User: The target is a ModE family transcriptional regulator from Sphingomonadaceae, possibly just one domain: MSVATSGGAPRARLRTSARNQLYGMVTAIVHGPINAEVGLLVNDRIVIDALVTNTSVEALGLHPGGTAVALIKSSFITLLDDVPGLRLSARNLIGGTIVAIIEGPVESEVVVDIGEETELAAVVTTQSLKDMGLAIGRTTLAAFKASHVILATEA

The starting binder is a nanobody: EVQLVESGGGVVQPGGSLRLSCAASGFTGDDEKSYWYRQAAGIERELIASIHEADDENYVDSVKGRFTISRDNSENTMYLQMNSLRAEDTGLYYCATTRRYGYYRIQVWGQGTLVTVSS

This is the structural model for those sequences.
């Protein structure tokens, strides 16, 4: 059984290749013609958006007040500096403090504490780590698209 | 910074009614969605109702037909009308809203108002 590095609830861990597993409560579902935007409240404060098919909403039994887990691959998380006036099409943008770096020759894993005992793991190229001056204790923004969030429910 | 203040809680007999209010102040960002939660002693806080804009309400099954969420934008206030109250409705009631500050999305909570349903 893998241990999720992003923190989260004491619920059962899913066996997936996604490094980030964030349990939360569904607070809103907004349907478009094919897809729905699902809001997931993590740890009573952090809101994560997922864009999933309407068929998936039905199949997973997603409803306001229900529990779901967000799965996010670490390679889908982009780290960036907090620049005033920055605009992104990625719906999820969460600030935090770097608490661990596992440096490899080509790629490095950066663990970001986003508050409320929740962490996100991002994989970046080691050259980007150096070019940006990412270091433990520094703040960063973690960005990822709503369409890159996979939602799961427990059976 | 947004501050939410609940009011209207109190003691009521079974079958009675209460109207809770949630006044928002200090807001300068986008107001996306608003919610009522409740928490009984010894259990987790549960979402009971939500409203998106003035006329898009949702309820959990345990309160459907008894509770009504509404919003008065001219007073920047959200309401929860609670009818046919039962002992099981006893608990601390919180309002909450999801706010956007630039590209950050967070949920802001009130401090809660106590509802006690007892004979």
């Amino acid at each position: 059984m893998s241990v999720a590095t992003s923190g989260g609830a004491p619920r059962a861990r899913l066996r997936t290749s996604a490094r980030n597993q964030l349990y939360g409560m569904v607070t809103a579902i907004v349907h478009g013609p094919i897809n729905a935007e699902v809001g997931l409240l993590v740890n009573d404060r952090i809101v994560i958006d997922a864009l999933v098919t309407n068929t998936s909403v039905e199949a997973l039994g997603l409803h306001p007040g229900g529990t779901a887990v967000a799965l996010i691959k670490s390679s889908f998380i982009t780290l960036l500096d907090d620049v005033p006036g920055l605009r992104l099409s990625a719906r999820n943008l969460i600030g935090g403090t770097i608490v661990a770096i596992i440096e490899g020759p080509v790629e490095s894993e950066v663990v970001v504490d986003i508050g409320e005992e929740t962490e996100l793991a991002a994989v970046v190229t080691t050259q980007s780590l150096k070019d940006m001056g990412l270091a433990i204790g520094r703040t960063t923004l973690a960005a990822f698209k709503a369409s890159h969030v996979i939602l799961a429910t427990e059976a | 910074e947004v501050q939410l203040v609940e009011s209207g809680g109190g003691v009521v007999q079974p079958g009675g009614s209460l109207r809770l209010s949630c006044a928002a102040s200090g807001f300068t960002g986008d107001d996306e969605k608003s919610y009522w939660y409740r928490q009984a002693a010894g259990i987790e806080r549960e979402l009971i109702a939500s409203i998106h804009e003035a006329d898009d309400e949702n309820y959990v099954d345990s309160v459907k037909g008894r509770f009504t969420i509404s919003r008065d934008n001219s007073e920047n206030t959200m309401y929860l009308q609670m009818n046919s109250l039962r002992a099981e409705d006893t608990g601390l009631y919180y309002c909450a809203t999801t706010r956007r500050y630039g590209y950050y999305r967070i949920q802001v909570w009130g401090q809660g108002t106590l509802v006690t349903v007892s004979s």

Where do they meet?

Expert: Mostly along the target's strands. With each chain numbered sequentially, not by an antibody scheme, binder K33 and Y35 in CDR1 and framework Y37 and L47 cover target M25, T27, A28, P64 and G65. CDR3 lies against target L41, R45, V47 and D49 and reaches L86, L93 and L141, while binder W109 meets target D44. All structures and effects here are predicted, with no measurements behind them.

User: Does Y104->Q damage the interface?

Expert: No, it likely benefits binding greatly. In CDR3, the tyrosine rests on target L141, whereas glutamine lies against target I94. A slimmer, flexible side chain with a polar tip may suit this spot better. This variant becomes the current lead.

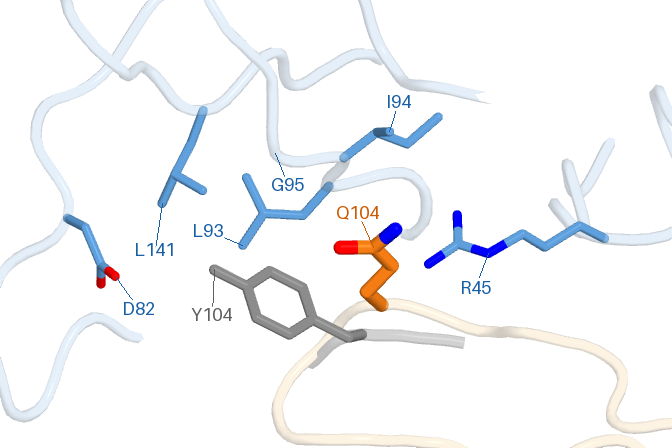
Y104->Q near target I94 and L141, with the old side chain gray, the new one orange and target residues blue. Each close-up shows one of several predicted models, with close polar atoms joined by dashes; some don't hold up in repeat predictions, and the text doesn't count them.

User: Does Q104->W + R105->M bind better or worse than the current lead?

Expert: Far worse, by prediction. Tryptophan reaches target G95 and L141, but methionine loses the arginine's salt bridge to target D49 and backbone hydrogen bond with V47. New contacts around CDR2 apparently cannot compensate, though either mutation could be responsible.

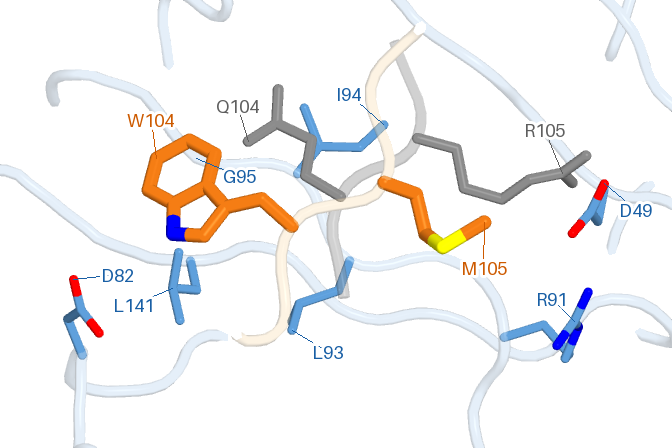
Q104->W + R105->M beside target D49, G95 and L141.

User: Classify Q104->V as affinity-enhancing, affinity-reducing or neutral.

Expert: Affinity-reducing, as modelled. Valine gives up glutamine's contact with target I94 and only grazes L93. The short, branched side chain probably lacks the reach, so binder Q104 stays.

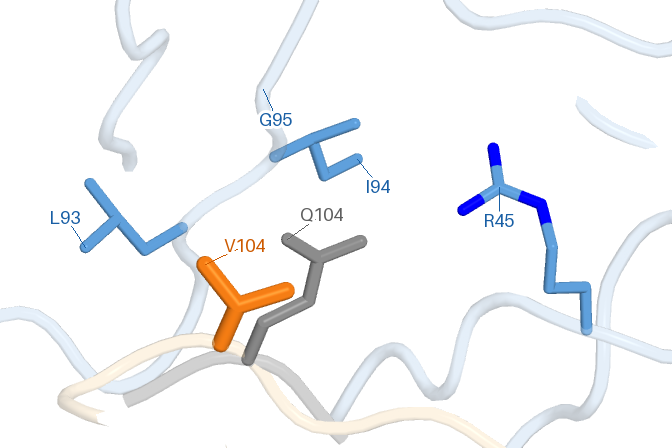
Q104->V beside target L93 and I94.

User: Is R105->K + Q107->M an upgrade or a downgrade?

Expert: A predicted downgrade. Lysine keeps the links to target V47 and D49, and methionine, also in CDR3, keeps those to target L41 and R45. Binder R100 even gains a salt bridge to target D49, so the contacts leave the decline unexplained.

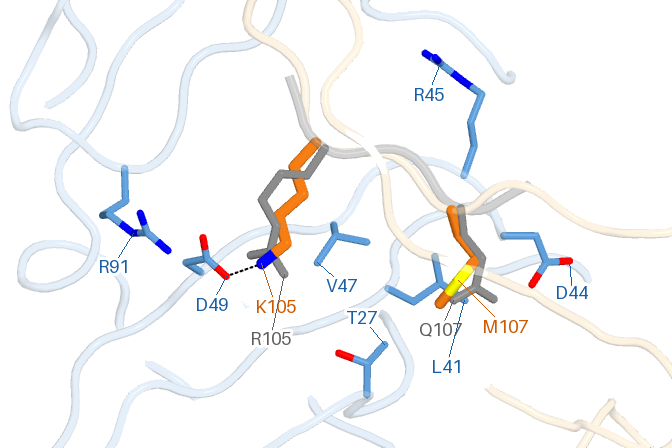
R105->K + Q107->M with target L41, R45, V47 and D49.

User: If we swap in Y35->W, does the binder hold on any differently?

Expert: Yes, its grip is expected to weaken. Both rings rest on target T27, but tyrosine's hydrogen bond to that residue gives way to one from tryptophan to its backbone. The larger ring may fit less comfortably, and the current lead keeps Y35.

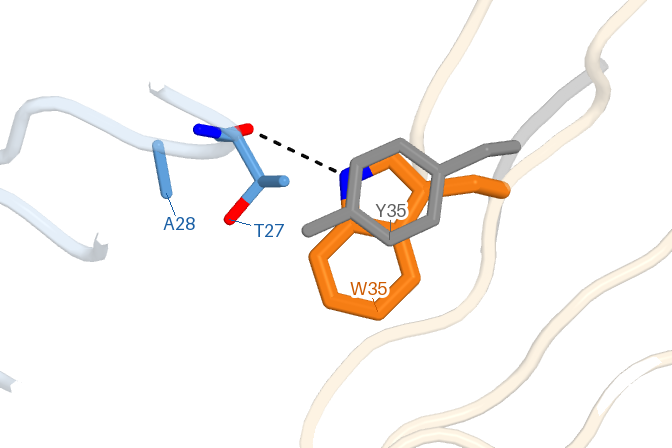
Y35->W beside target T27 and A28.

User: Would Y103->G + Q107->R harm the interface?

Expert: Yes, binding likely suffers badly. In the current lead, CDR3's Y103 touches target L86 and L93 and hydrogen-bonds to the L86 backbone, while binder Q107 meets target L41 and R45. The variant cannot be placed reliably, so its contacts offer no explanation.

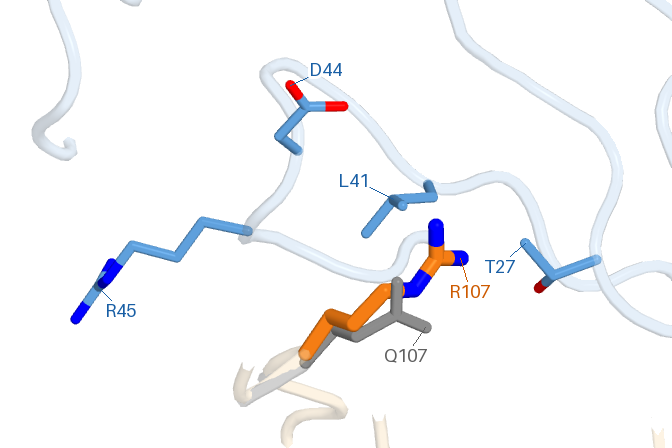
Q107->R, overlaid on the earlier design's pose, near target L41, D44 and R45.

User: I'm considering ordering Y103->G + R105->K. Does it bind better or worse?

Expert: Better; predicted binding improves, making this the current lead. Glycine sheds the tyrosine's contacts with target L86 and only brushes L93. Lysine preserves the bonds to target V47 and D49, and binder R100 also pairs with that aspartate. Neither mutation is isolated, but their earlier setbacks both came alongside a change to binder Q107, which casts suspicion on that position.

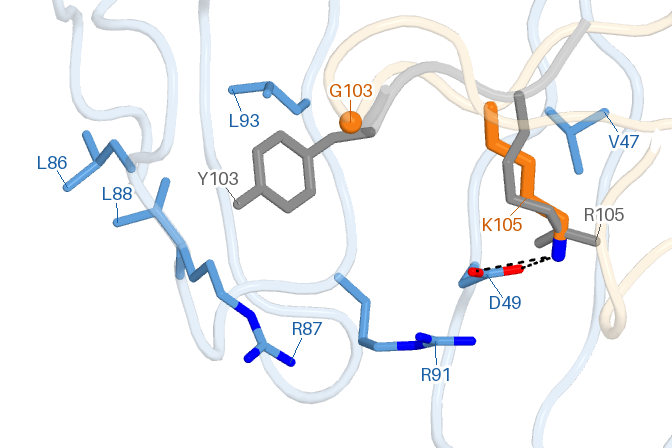
Y103->G + R105->K with target V47, D49, L86 and L93.

User: How would you classify T98->D + Q107->M for affinity?

Expert: Neutral, by prediction. CDR3 position 98 skims target V47 either way. Methionine retains glutamine's contacts and adds target V47, but binder Y37 leaves target M25, and the binder's own R45 loses a salt bridge to target D44. Gains and losses may cancel, and neither mutation is kept.

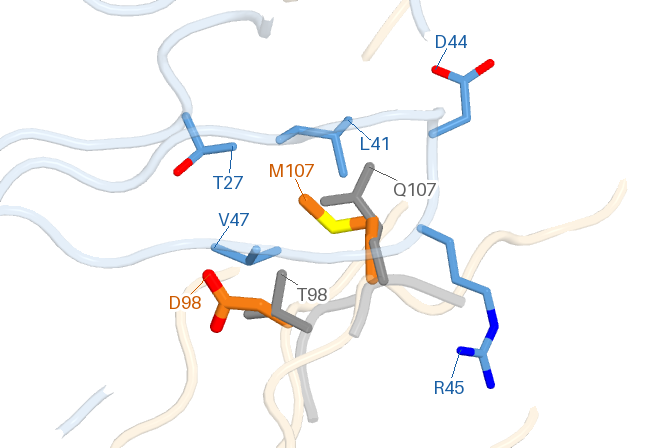
T98->D + Q107->M near target L41, R45 and V47.

User: For binding, is Q104->L + I106->W a step up or down?

Expert: A large step down in the predictions. Leucine lies on target L93 and I94 but cannot make the hydrogen bond that glutamine now forms with the G95 backbone. Tryptophan, like CDR3's isoleucine, leans on target R45. Binder R100 also loses target D49, and binder K105 its backbone bond with target V47, suggesting the loop sits less well.

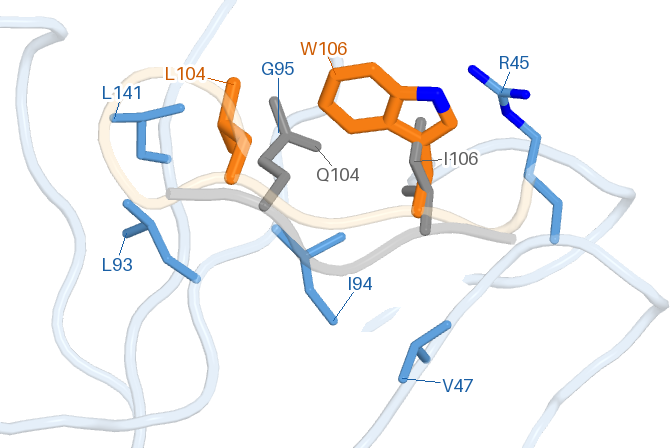
Q104->L + I106->W with target R45, L93, I94 and G95.

User: Does Q104->N + I106->Q change the binder's hold?

Expert: Yes, the modelled hold is much weaker. Asparagine still bonds to the target G95 backbone but leaves I94, and glutamine adds a hydrogen bond to target R45. The binder shifts, its K33 gaining salt bridges to target E37 and D49, while its R100 salt bridge and K105 backbone bond disappear. The new polar contacts seem a poor substitute for the original arrangement.

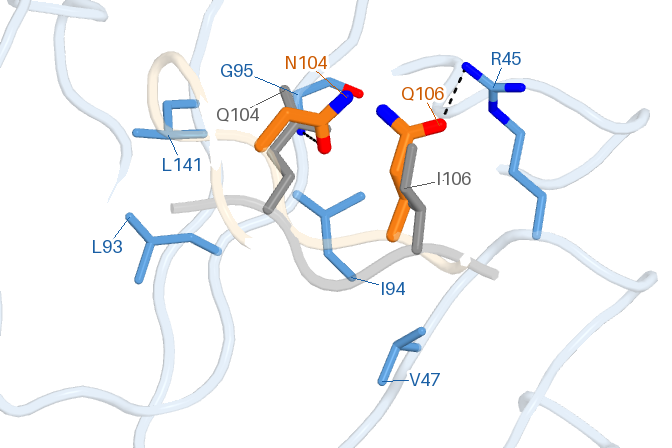
Q104->N + I106->Q near target R45, I94 and G95.

User: Can you tell me whether R100->S + K105->T damages the interface?

Expert: Yes, binding likely drops sharply. Both original CDR3 residues form salt bridges with target D49. Serine makes no lasting contact, and threonine keeps only the backbone bond and packing with target V47. Removing the positive charges around that aspartate is the probable cost, even though it also relieves their proximity to positively charged target R91.

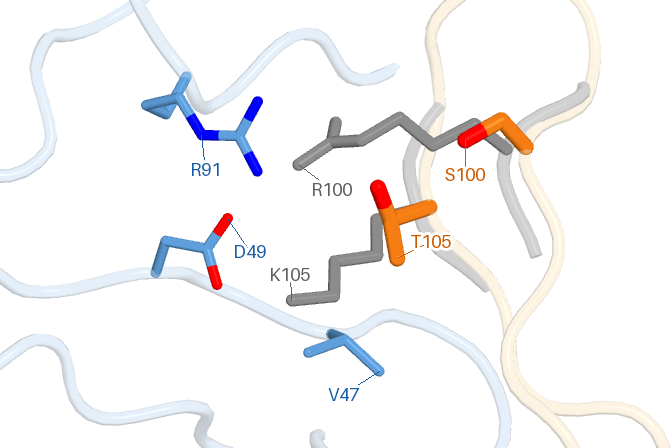
R100->S + K105->T with target V47, D49 and R91.

User: Would K33->W + N58->E bind better or worse than the current lead?

Expert: Better, as computed, and both mutations carry forward. Lysine rests on target A28, while tryptophan spans A28 and V30. CDR2 position 58 scarcely reaches target P64 before or after. The broad ring covering a hydrophobic patch is a plausible explanation, although the two effects are not separated.

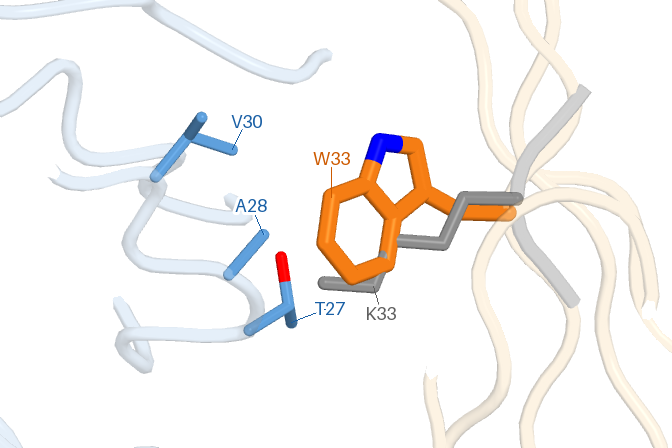
K33->W beside target A28 and V30.

User: Is Q107->L affinity-enhancing, affinity-reducing or neutral?

Expert: Strongly affinity-reducing, by prediction. Leucine maintains the packing on target L41 and backbone bond with R45. However, binder Y35 loses its hydrogen bond to target T27, binder K105 stops packing against target D49, and binder W109 trades packing on target D44 for L41. A branched, nonpolar residue here may unsettle its neighbours.

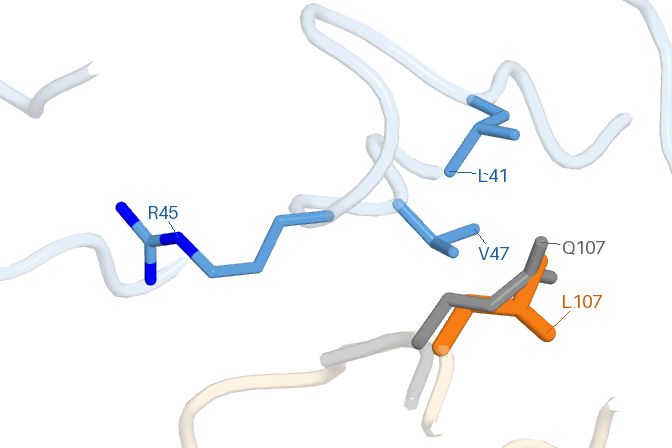
Q107->L near target L41, R45 and V47.

User: Would A54->D + Q107->M be an upgrade or a downgrade?

Expert: An expected downgrade. CDR2 position 54 has no stable target contact in either form. Methionine keeps glutamine's contacts and adds target V47, but again binder Y35 loses its hydrogen bond and binder W109 swaps its packing from target D44 to L41. That echoes the leucine variant, though the aspartate could contribute.

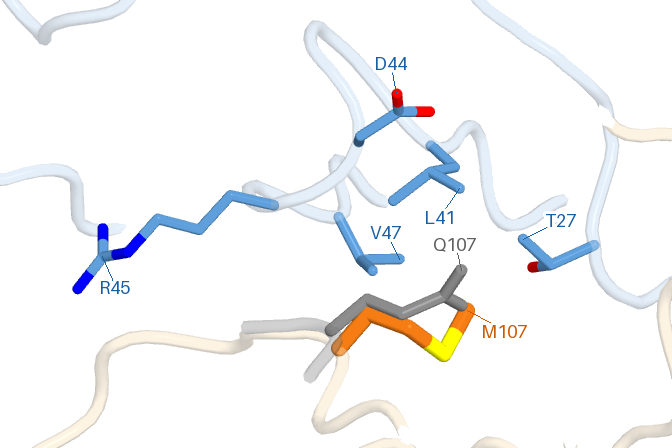
Q107->M with target T27, L41, D44 and V47.

User: With I106->V, does the binder hold on any differently?

Expert: Not really; predicted binding is about the same. Valine lies against target R45 as isoleucine does, so the extra carbon seems dispensable. The current lead is unchanged.

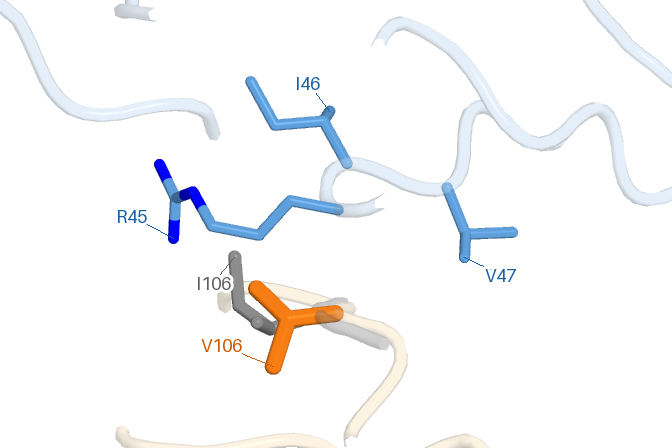
I106->V beside target R45, I46 and V47.

User: Does E53->P + I106->V hurt the interface?

Expert: No, binding likely holds at about the same level. Neither glutamate nor proline at CDR2 position 53 engages the target consistently. Valine now only grazes target R45 and V47, with no evident net cost. Neither mutation is adopted.

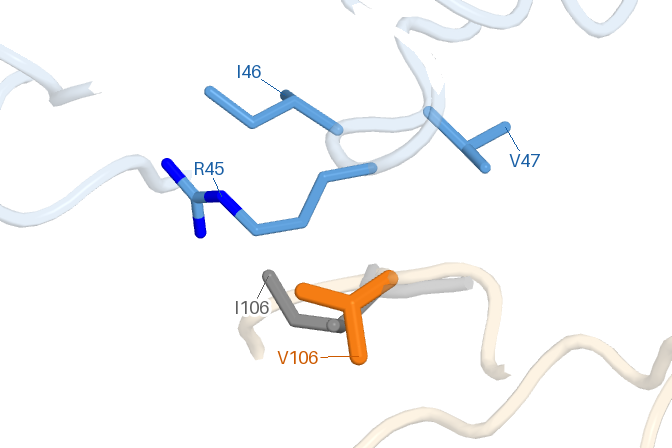
I106->V near target R45 and V47.

User: Which design comes out best overall?

Expert: The one carrying K33->W + N58->E + Y103->G + Y104->Q + R105->K, which has a confidently modelled interface and is predicted to bind far better than the start.

Its sequence is: EVQLVESGGGVVQPGGSLRLSCAASGFTGDDEWSYWYRQAAGIERELIASIHEADDEEYVDSVKGRFTISRDNSENTMYLQMNSLRAEDTGLYYCATTRRYGGQKIQVWGQGTLVTVSS

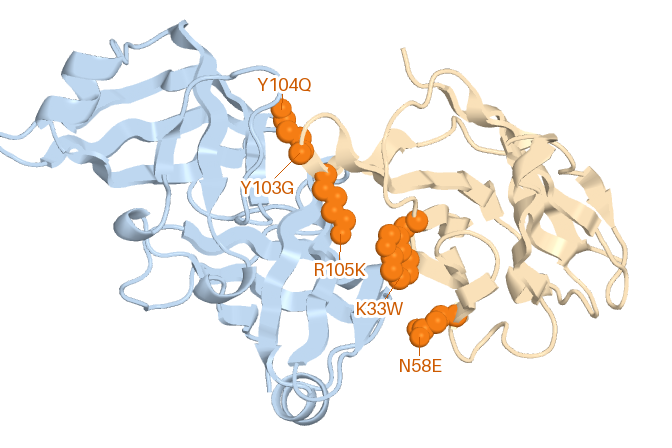
The whole final complex, with the target pale blue, the binder pale orange and side chains that differ from the start as orange spheres.

User: What does this target want from a binder?

Expert: The predictions favor a CDR3 that pairs with the target's strand, through backbone hydrogen bonds from binder K105 to target V47 and from binder Q107 to target R45. They favor positive side chains at binder positions 100 and 105, facing target D49. Glutamine is the preferred residue at binder 104, where it reaches the target G95 backbone, and no variant replacing Q107 improves predicted binding. Binder 106 accepts isoleucine or valine, and 103 can be glycine, at least alongside K105.

Outside CDR3, the favored design uses aromatic residues: binder W33, introduced together with E58, over target A28 and V30, Y35 on target T27, Y37 on target M25 and W109 on target D44.

The predictions argue against tyrosine or valine at binder 104, leucine at 107, tryptophan at 35 and removing both charges that face target D49. Tryptophan or glutamine at binder 106 is also suspect, though each appears only with a change at 104. Added contacts tend not to help when they come with the loss of the existing backbone pairing or salt bridges.